How can a small protein cover an uneven patch of greasy side chains without stranding the polar groups among them? That is the problem posed by this site on an Enterobacterales cytoplasmic protein (possibly just one domain of it), where helices, strands and loops bring aliphatic and aromatic residues together with glutamates. The binder is a 65-residue minibinder.

Target: MFRLTCIELNNGEFAVYINNHYLWSEDACGERLYLGEVLEQLSLMPGVETGTIQEAVPEDEEWNWNDIADRVLPSLSACREGVTVADHIARLQQYPQDALCMGTFWLADDFMSLNDSLTEGEIAEAMRVCYHSHDACIGFNWDTLQFAIDHVKGG

Starting binder: QSEIEKRIAEKILKSSSAKEWLDLLSEEELKAVESMFGVSLTKDEASEKAAVLIFRALKFIVQNQ

Here is the predicted structure of the unmutated complex.
Amino acid sequence: MFRLTCIELNNGEFAVYINNHYLWSEDACGERLYLGEVLEQLSLMPGVETGTIQEAVPEDEEWNWNDIADRVLPSLSACREGVTVADHIARLQQYPQDALCMGTFWLADDFMSLNDSLTEGEIAEAMRVCYHSHDACIGFNWDTLQFAIDHVKGG
Amino acid sequence: QSEIEKRIAEKILKSSSAKEWLDLLSEEELKAVESMFGVSLTKDEASEKAAVLIFRALKFIVQNQ
């Protein structure tokens, strides 16, 4: 699944991303003759979805597009590779049932313990952010869950 | 999946820029891309911008399928 996103600023500048990957940006003065047609045809390709996000121009004059994108774009790769309880059961069932195993599991209740106003959709998105940001030297912990929640809630 | 589309995708993987990609495409392959997107890729500045966007998007898609 690919998500094609146009991020439009209130000064007329815009950028185009596919998932979290930068494709293109234009100043407010740019000519758009072919870009709309190209974006439309890309959106018709199998497995491509589109979206537009409106944002205000950052107050820091030395902003860059990737900082905006990191803040406003969802993590689509984590969503594609999301792991359910059933997935974990199926994986573990490939081993002898008396084999020693180490691990921890983070579930919706763990996210709700950090922020009890999260919706099911917000929890799922926070889990995707955790998965996308995973670093084997750090792992999943309360700090990574809180970071993902803060990301989902805009901040 | 047409043979032309396979050759276009193979050439996009070999290319590091839109210009390099367009130089590798045959006339038939170039026309196929132009027809798919409804734009000219070689005639003016707007065409060059379209070519860059198309190249970057398609290369990303081909690399990540």

Every structure here, and every gain, loss or tie, is a computational estimate rather than a measurement. Each round makes one mutation in the incumbent, the best binder so far.

## Round 1: position 61

Ile61, in the binder's fourth helix, packs against the target's Phe2, Ile18 and Met45. Does Ile61→Met reduce affinity?

Prediction: No, affinity seems steady. Methionine meets the same residues, one hydrophobic side chain apparently standing in for another. The starting design remains the incumbent.

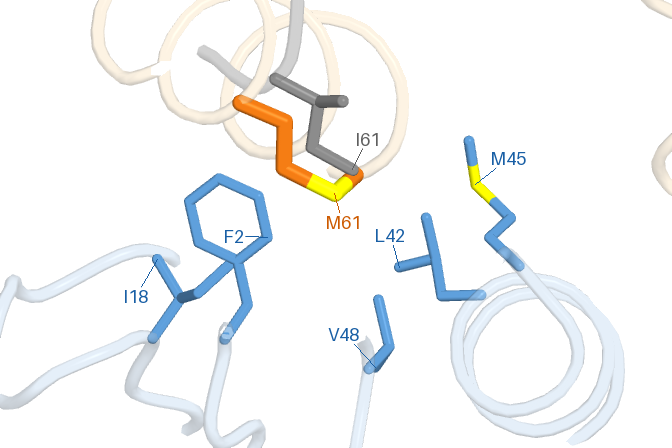
Ile61→Met beside target Phe2, Ile18 and Met45, with the old side chain gray, the new one orange and target residues blue. Dashes in these pictures mark polar contacts in a single prediction; the discussion ignores those that don't recur across predictions.

## Round 2: position 40

Ser40, in a binder loop, only grazes the target's Tyr34. Would Ser40→Pro be expected to raise or lower binding?

Prediction: Raise it, most likely. Proline rests against Tyr34, plausibly because its nonpolar ring suits an aromatic face and also steadies the loop. This becomes the incumbent.

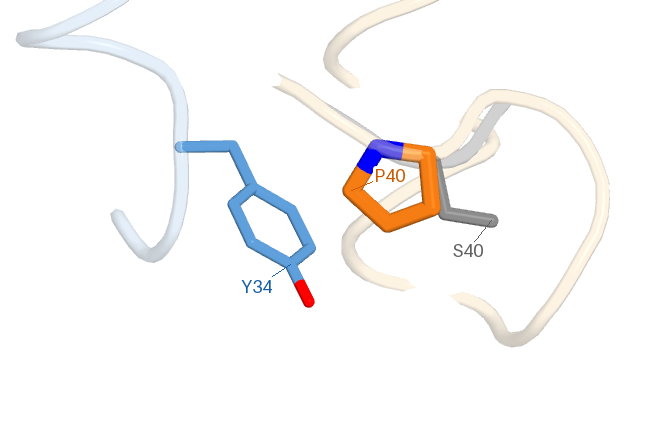
Ser40→Pro beside target Tyr34.

## Round 3: position 61

With Pro40 in place, Ile61 still touches the target's Phe2, Ile18 and Met45. Would Ile61→Met make this binder better?

Prediction: Probably, yes, and Met61 joins the incumbent. Its partners are unchanged, so contacts do not explain why the earlier tie becomes a gain. Flexible methionine may fit better alongside Pro40, or the difference may reflect variation between calculations.

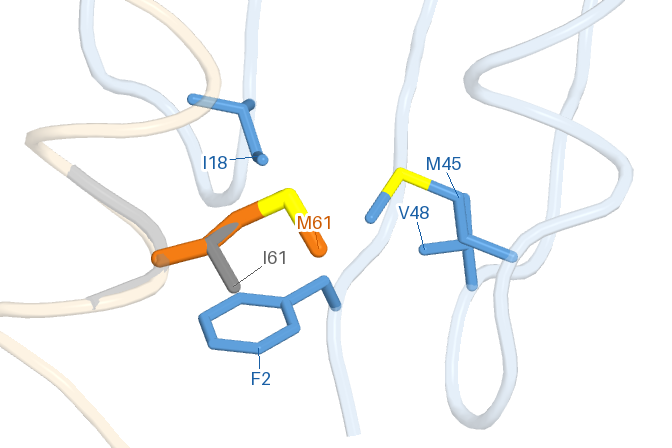
Ile61→Met beside target Phe2, Ile18 and Met45, with the old binder laid onto the new pose.

## Round 4: position 15

Ser15 sits in a binder loop with no lasting target contact. Does Ser15→Ala hurt binding?

Prediction: No, it looks essentially neutral. Alanine also stays clear of the target, so the missing hydroxyl presumably matters little. Ser15 stays.

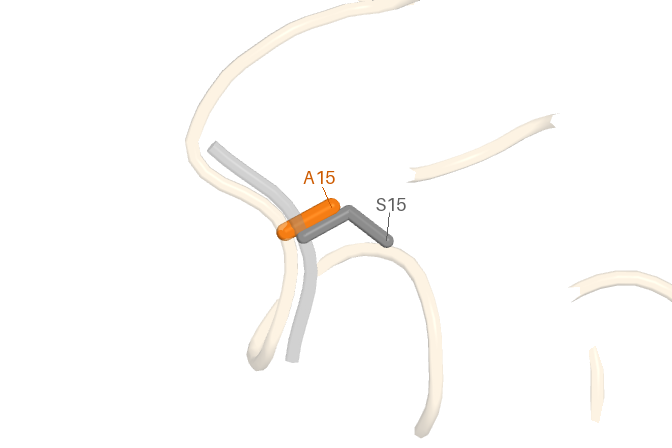
Ser15→Ala, with no target residue near enough to draw.

## Round 5: position 52

Val52, in the fourth helix, leans on the target's Trp24. Does Val52→Thr improve recognition?

Prediction: No, recognition appears unaffected. Threonine has much the same branched shape and keeps the Trp24 contact, although binder Ser47 slips off target Tyr34. The incumbent keeps valine.

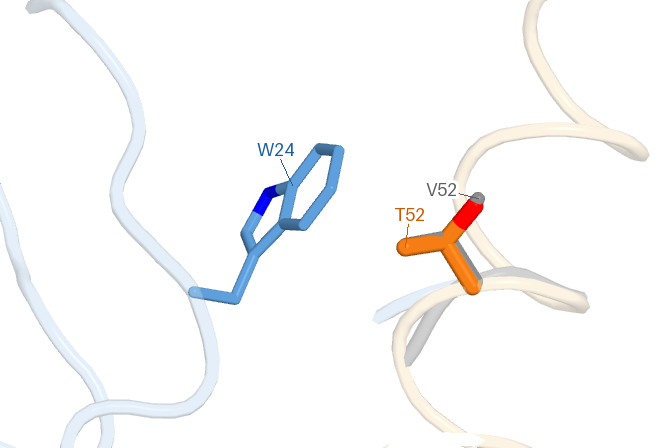
Val52→Thr beside target Trp24.

## Round 6: position 53

Leu53, in the same helix, nestles among the target's Leu23, Val38 and Leu39. Does Leu53→Phe reduce affinity?

Prediction: Yes, affinity seems to decrease, so leucine stays. Phenylalanine keeps those partners and adds target Val16, Trp24 and Leu42, but binder Val39 loses target Val38. The ring may crowd a space that leucine already fills; touching more need not mean fitting better.

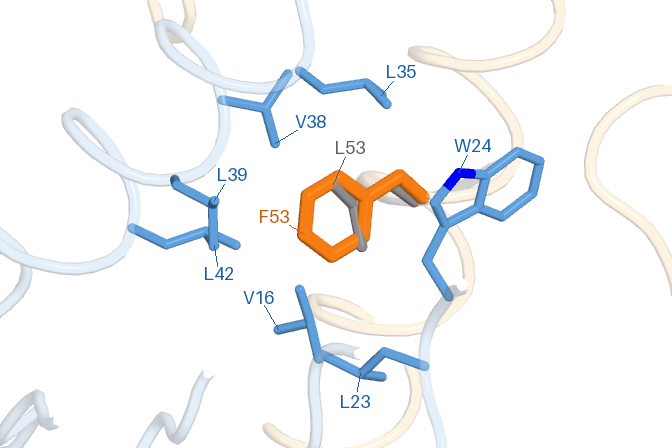
Leu53→Phe among target Val16, Leu23, Trp24, Val38, Leu39 and Leu42.

## Round 7: position 50

Ala50, also in the fourth helix, brushes the target's Tyr34, Leu35 and Val38. Should Ala50→Ser raise or lower binding?

Prediction: Lower it, most likely, and alanine is retained. The same light contacts persist and offer no explanation. Perhaps the hydroxyl gives up water without finding a partner, or serine weakens the helix.

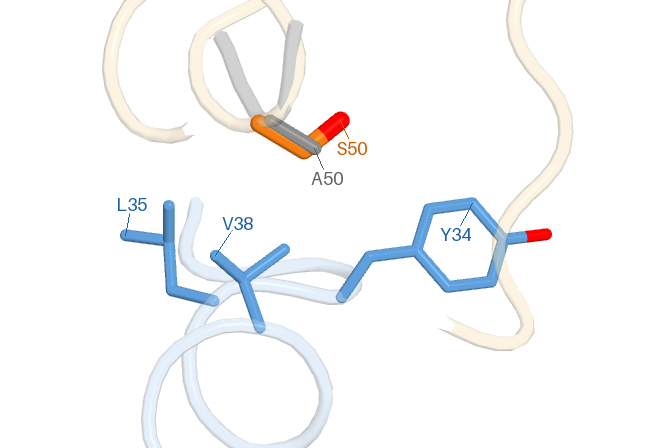
Ala50→Ser near target Tyr34, Leu35 and Val38.

## Round 8: position 39

The binder's loop residue Val39 lies against the target's Tyr34, Glu37 and Val38. Would Val39→Pro make the binder better?

Prediction: Probably not; it looks much worse and is dropped. Proline touches the same residues, so the cause may lie in the backbone. Its ring restricts the loop's shape and removes an amide hydrogen, which may be costly directly before Pro40.

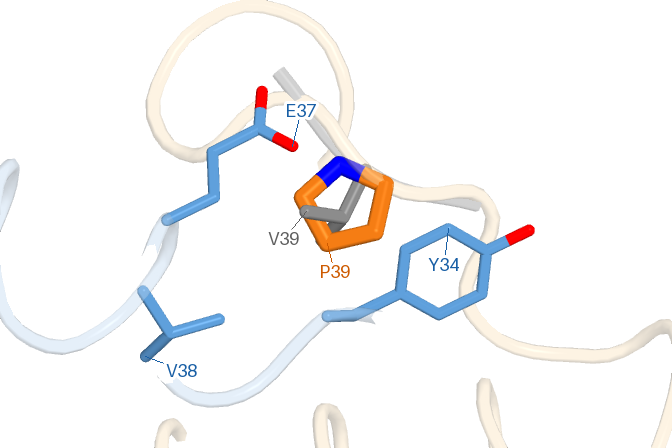
Val39→Pro beside target Tyr34, Glu37 and Val38, with the old binder laid onto the new pose.

## Round 9: position 40

Pro40 rests on the target's Tyr34. Does Pro40→Asp hurt binding?

Prediction: Yes, binding is expected to suffer badly, so proline stays. Aspartate hardly reaches Tyr34, binder Ala46 loses that ring too, and binder Val39 loses target Glu37 and Val38. A charged, less constrained residue seems to loosen the whole loop's grip.

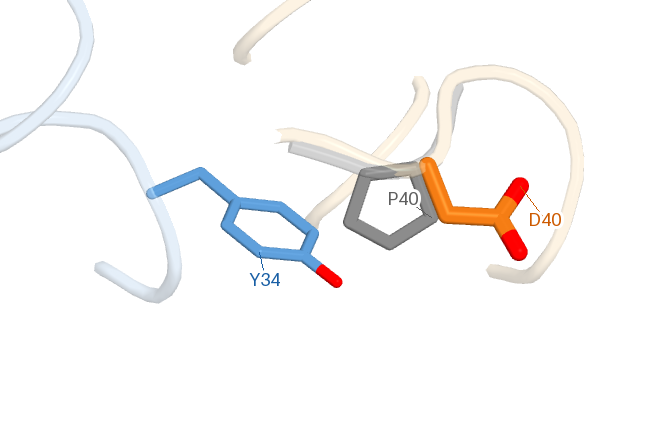
Pro40→Asp beside target Tyr34.

## Round 10: position 26

Ser26, in a binder loop, makes no consistent contact with the target. Does Ser26→Asn improve recognition?

Prediction: No, recognition seems unchanged. Asparagine finds no steady partner either, as might be expected of a polar swap outside the interface. Serine remains.

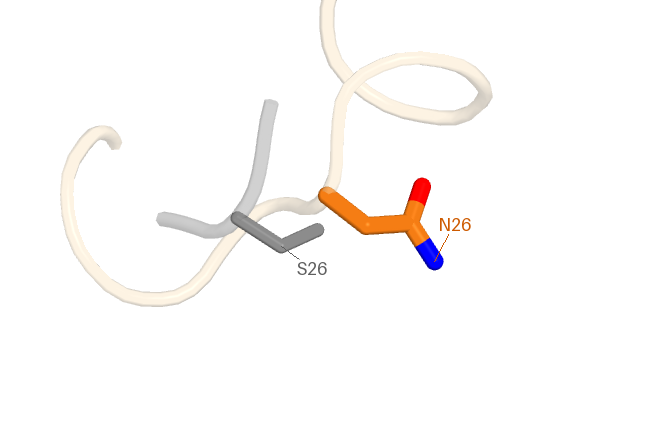
Ser26→Asn, with no target residue near enough to draw.

## Round 11: position 54

Ile54, in the fourth helix, contacts the target's Val38. Does Ile54→Val reduce affinity?

Prediction: No, affinity seems to hold. Valine still reaches Val38, suggesting that isoleucine's extra carbon contributes little. The incumbent is unchanged.

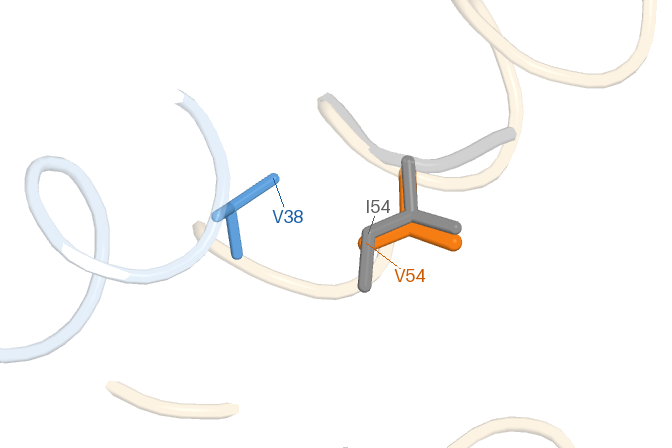
Ile54→Val beside target Val38.

## Round 12: position 57

Ala57, further along that helix, sits against the target's Leu42. Is Ala57→Val likely to raise or lower binding?

Prediction: Lower it sharply, most likely, so alanine stays. Valine adds target Leu4, but binder Leu53 loses target Leu23, and binder Val39 loses target Glu37 and Val38. The branched side chain may wedge the surfaces apart.

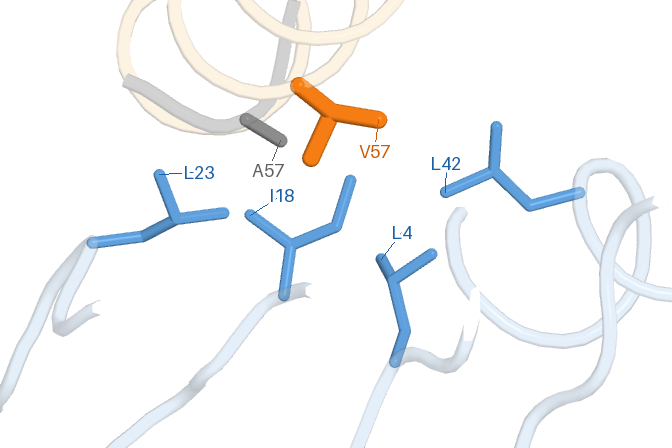
Ala57→Val among target Leu4, Ile18, Leu23 and Leu42.

## Round 13: position 56

Arg56, in the fourth helix, lies along the target's Leu23 and hydrogen-bonds to its backbone. Would Arg56→Phe make the binder better?

Prediction: Probably not; it looks far worse and is discarded. Phenylalanine, unable to make that bond, moves to target Phe2 and Ile18. The pose shifts, bringing binder Glu45 near the like-charged target Glu26. Arginine probably helps hold the helix in register.

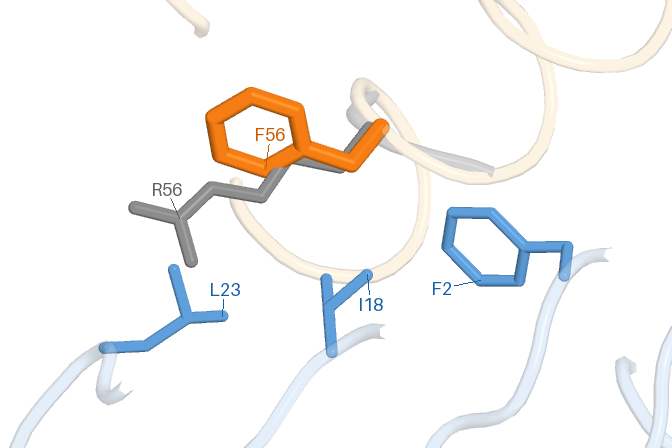
Arg56→Phe near target Phe2, Ile18 and Leu23, with the old binder laid onto the new pose.

## Round 14: position 57

Ala57 presses its methyl group against the target's Leu42. Does Ala57→Pro hurt binding?

Prediction: Yes, modelled binding suffers severely, and the mutation is dropped. Proline adds target Leu4, Leu23 and Trp24, but the binder shifts and its Val39 loses target Glu37 and Val38. Extra bulk may again be responsible, compounded by proline's disruption of helical hydrogen bonding.

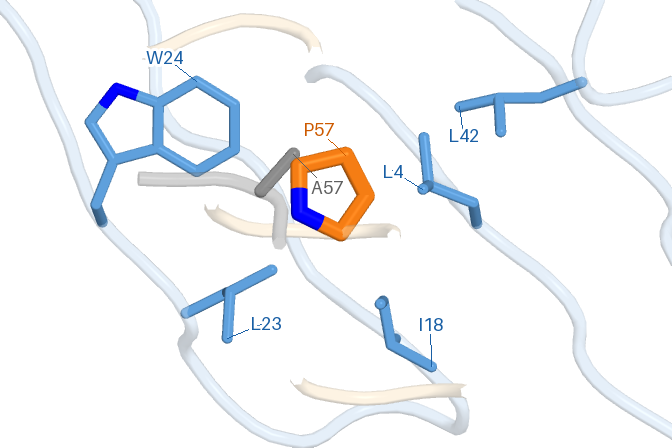
Ala57→Pro among target Leu4, Leu23, Trp24 and Leu42.

## Round 15: position 60

Phe60, late in the fourth helix, packs against the target's Phe2, Ile18, Asn19 and His21. Does Phe60→Tyr improve recognition?

Prediction: No, recognition looks about the same. Tyrosine keeps those contacts and hydrogen-bonds to Asn19, but this bond may merely replace one with water. Phenylalanine stays.

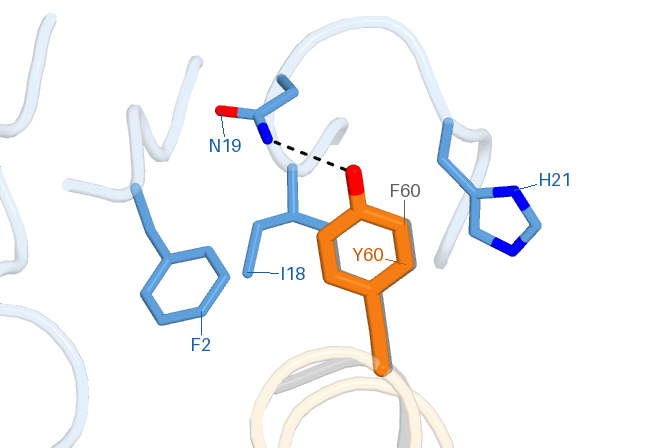
Phe60→Tyr beside target Phe2, Ile18, Asn19 and His21.

## Round 16: position 49

Lys49, in the fourth helix, lies against the target's Trp24, forms a salt bridge with its Glu26 and hydrogen-bonds to its Glu31 backbone. Does Lys49→Trp reduce affinity?

Prediction: Yes, affinity seems to fall steeply, so lysine is kept. Tryptophan touches target Trp24, Tyr34 and Leu35 but forfeits both polar links, while binder Val39 and Ala46 lose contacts. Hydrophobic bulk apparently cannot replace a well-placed positive charge.

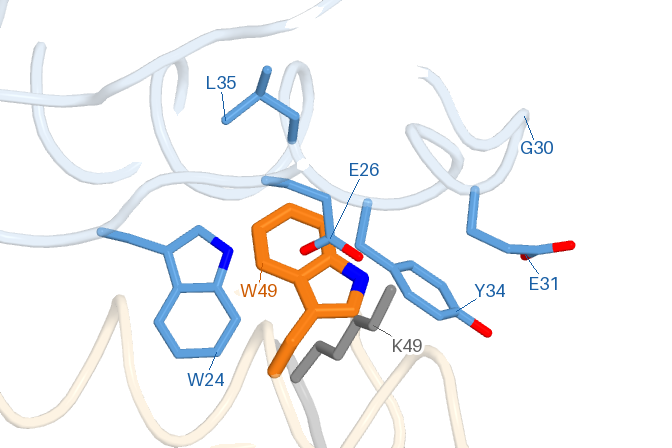
Lys49→Trp among target Trp24, Glu26, Glu31, Tyr34 and Leu35.

## Round 17: position 57

Ala57 contacts the target's Leu42. Would Ala57→Gly be expected to raise or lower binding?

Prediction: Neither; binding would likely be unchanged, and alanine remains. Glycine only skims target Leu23 and Leu42, while binder Met61 gains target Leu42 and Val48, and binder Phe37 gains target Met45. Neighbors seem able to compensate for a gap here more easily than for added bulk.

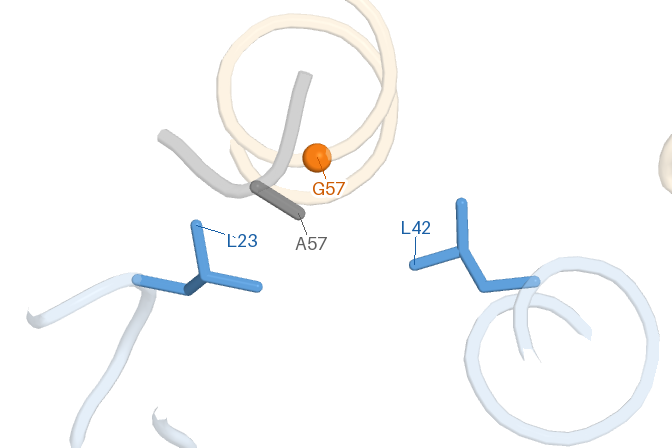
Ala57→Gly near target Leu23 and Leu42.

## Round 18: position 61

Met61 fits against the target's Phe2, Ile18 and Met45. Would Met61→His make the binder better?

Prediction: Probably not; it looks much worse, so methionine stays. The pose shifts, and histidine abandons Phe2 and Ile18, touching target Met45 and Pro46. Its polar ring probably suits this greasy patch less than either isoleucine or methionine.

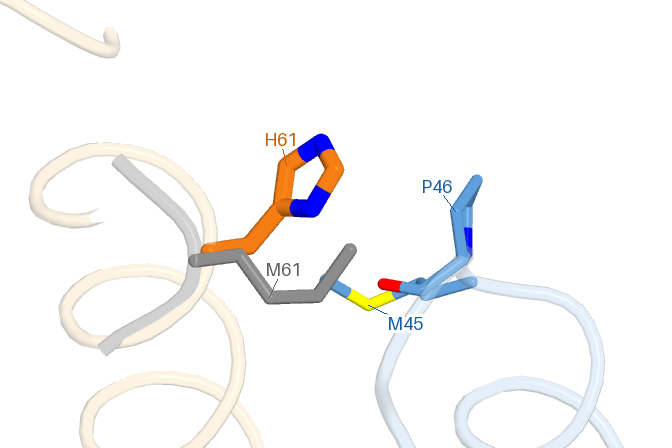
Met61→His beside target Met45 and Pro46, with the old binder laid onto the new pose.

## Round 19: position 37

Phe37, in the binder's third helix, spans the target's Val38, Gln41 and Leu42. Does Phe37→Leu hurt binding?

Prediction: Yes, a large loss is expected, and phenylalanine stays. Leucine retains only Leu42, and binder Ala46, Ser47 and Leu53 also lose contacts. The smaller side chain seems unable to cover this stretch of target helix.

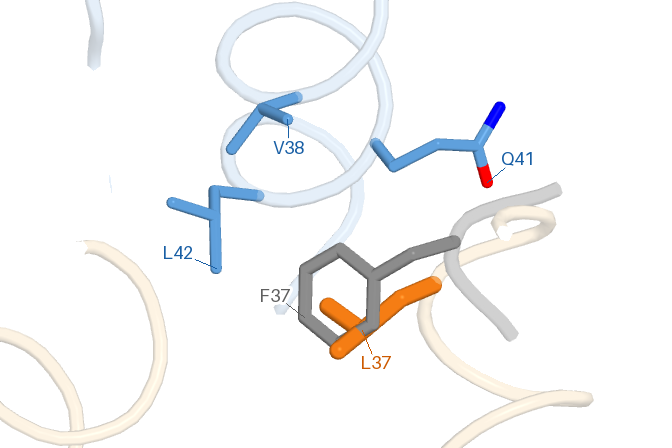
Phe37→Leu beside target Val38, Gln41 and Leu42.

## What the target wants

The best design emerges in round 3 and carries Ser40→Pro and Ile61→Met. It is predicted to be far better than the start, with a confidently modelled interface.

Final binder: QSEIEKRIAEKILKSSSAKEWLDLLSEEELKAVESMFGVPLTKDEASEKAAVLIFRALKFMVQNQ

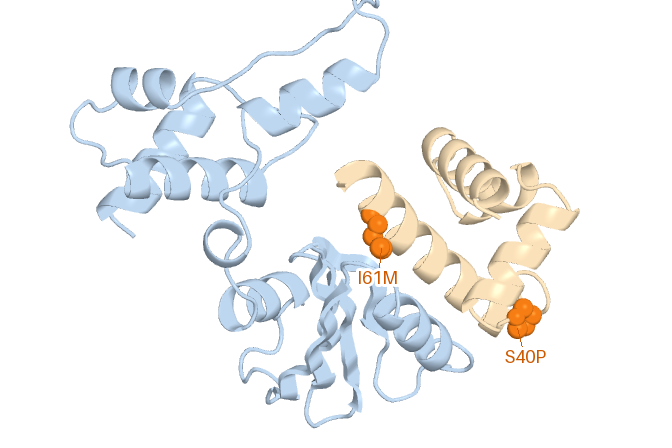
The final complex, with the target pale blue, the binder pale orange and side chains that differ from the start as orange spheres.

The predictions favor a closely fitted hydrophobic face on the binder's fourth helix: leucine at 53, alanine at 50, alanine or glycine at 57, phenylalanine or tyrosine at 60, and methionine at 61. Two basic residues appear to anchor it, Lys49 at the target's Glu26 and Glu31, and Arg56 at the target's Leu23 backbone. Before that helix, the models favor Phe37 across the target's Val38, Gln41 and Leu42, then Val39 and Pro40 against its Tyr34. Binder positions 15, 26, 52 and 54 tolerate the conservative swaps tried.

The predictions argue against extra bulk at binder positions 53 and 57, a smaller side chain at 37, proline at 39 or 57, and aromatics in place of the basic anchors. They also disfavor polar replacements at 40, 50 and 61, where the binder faces largely nonpolar target surface.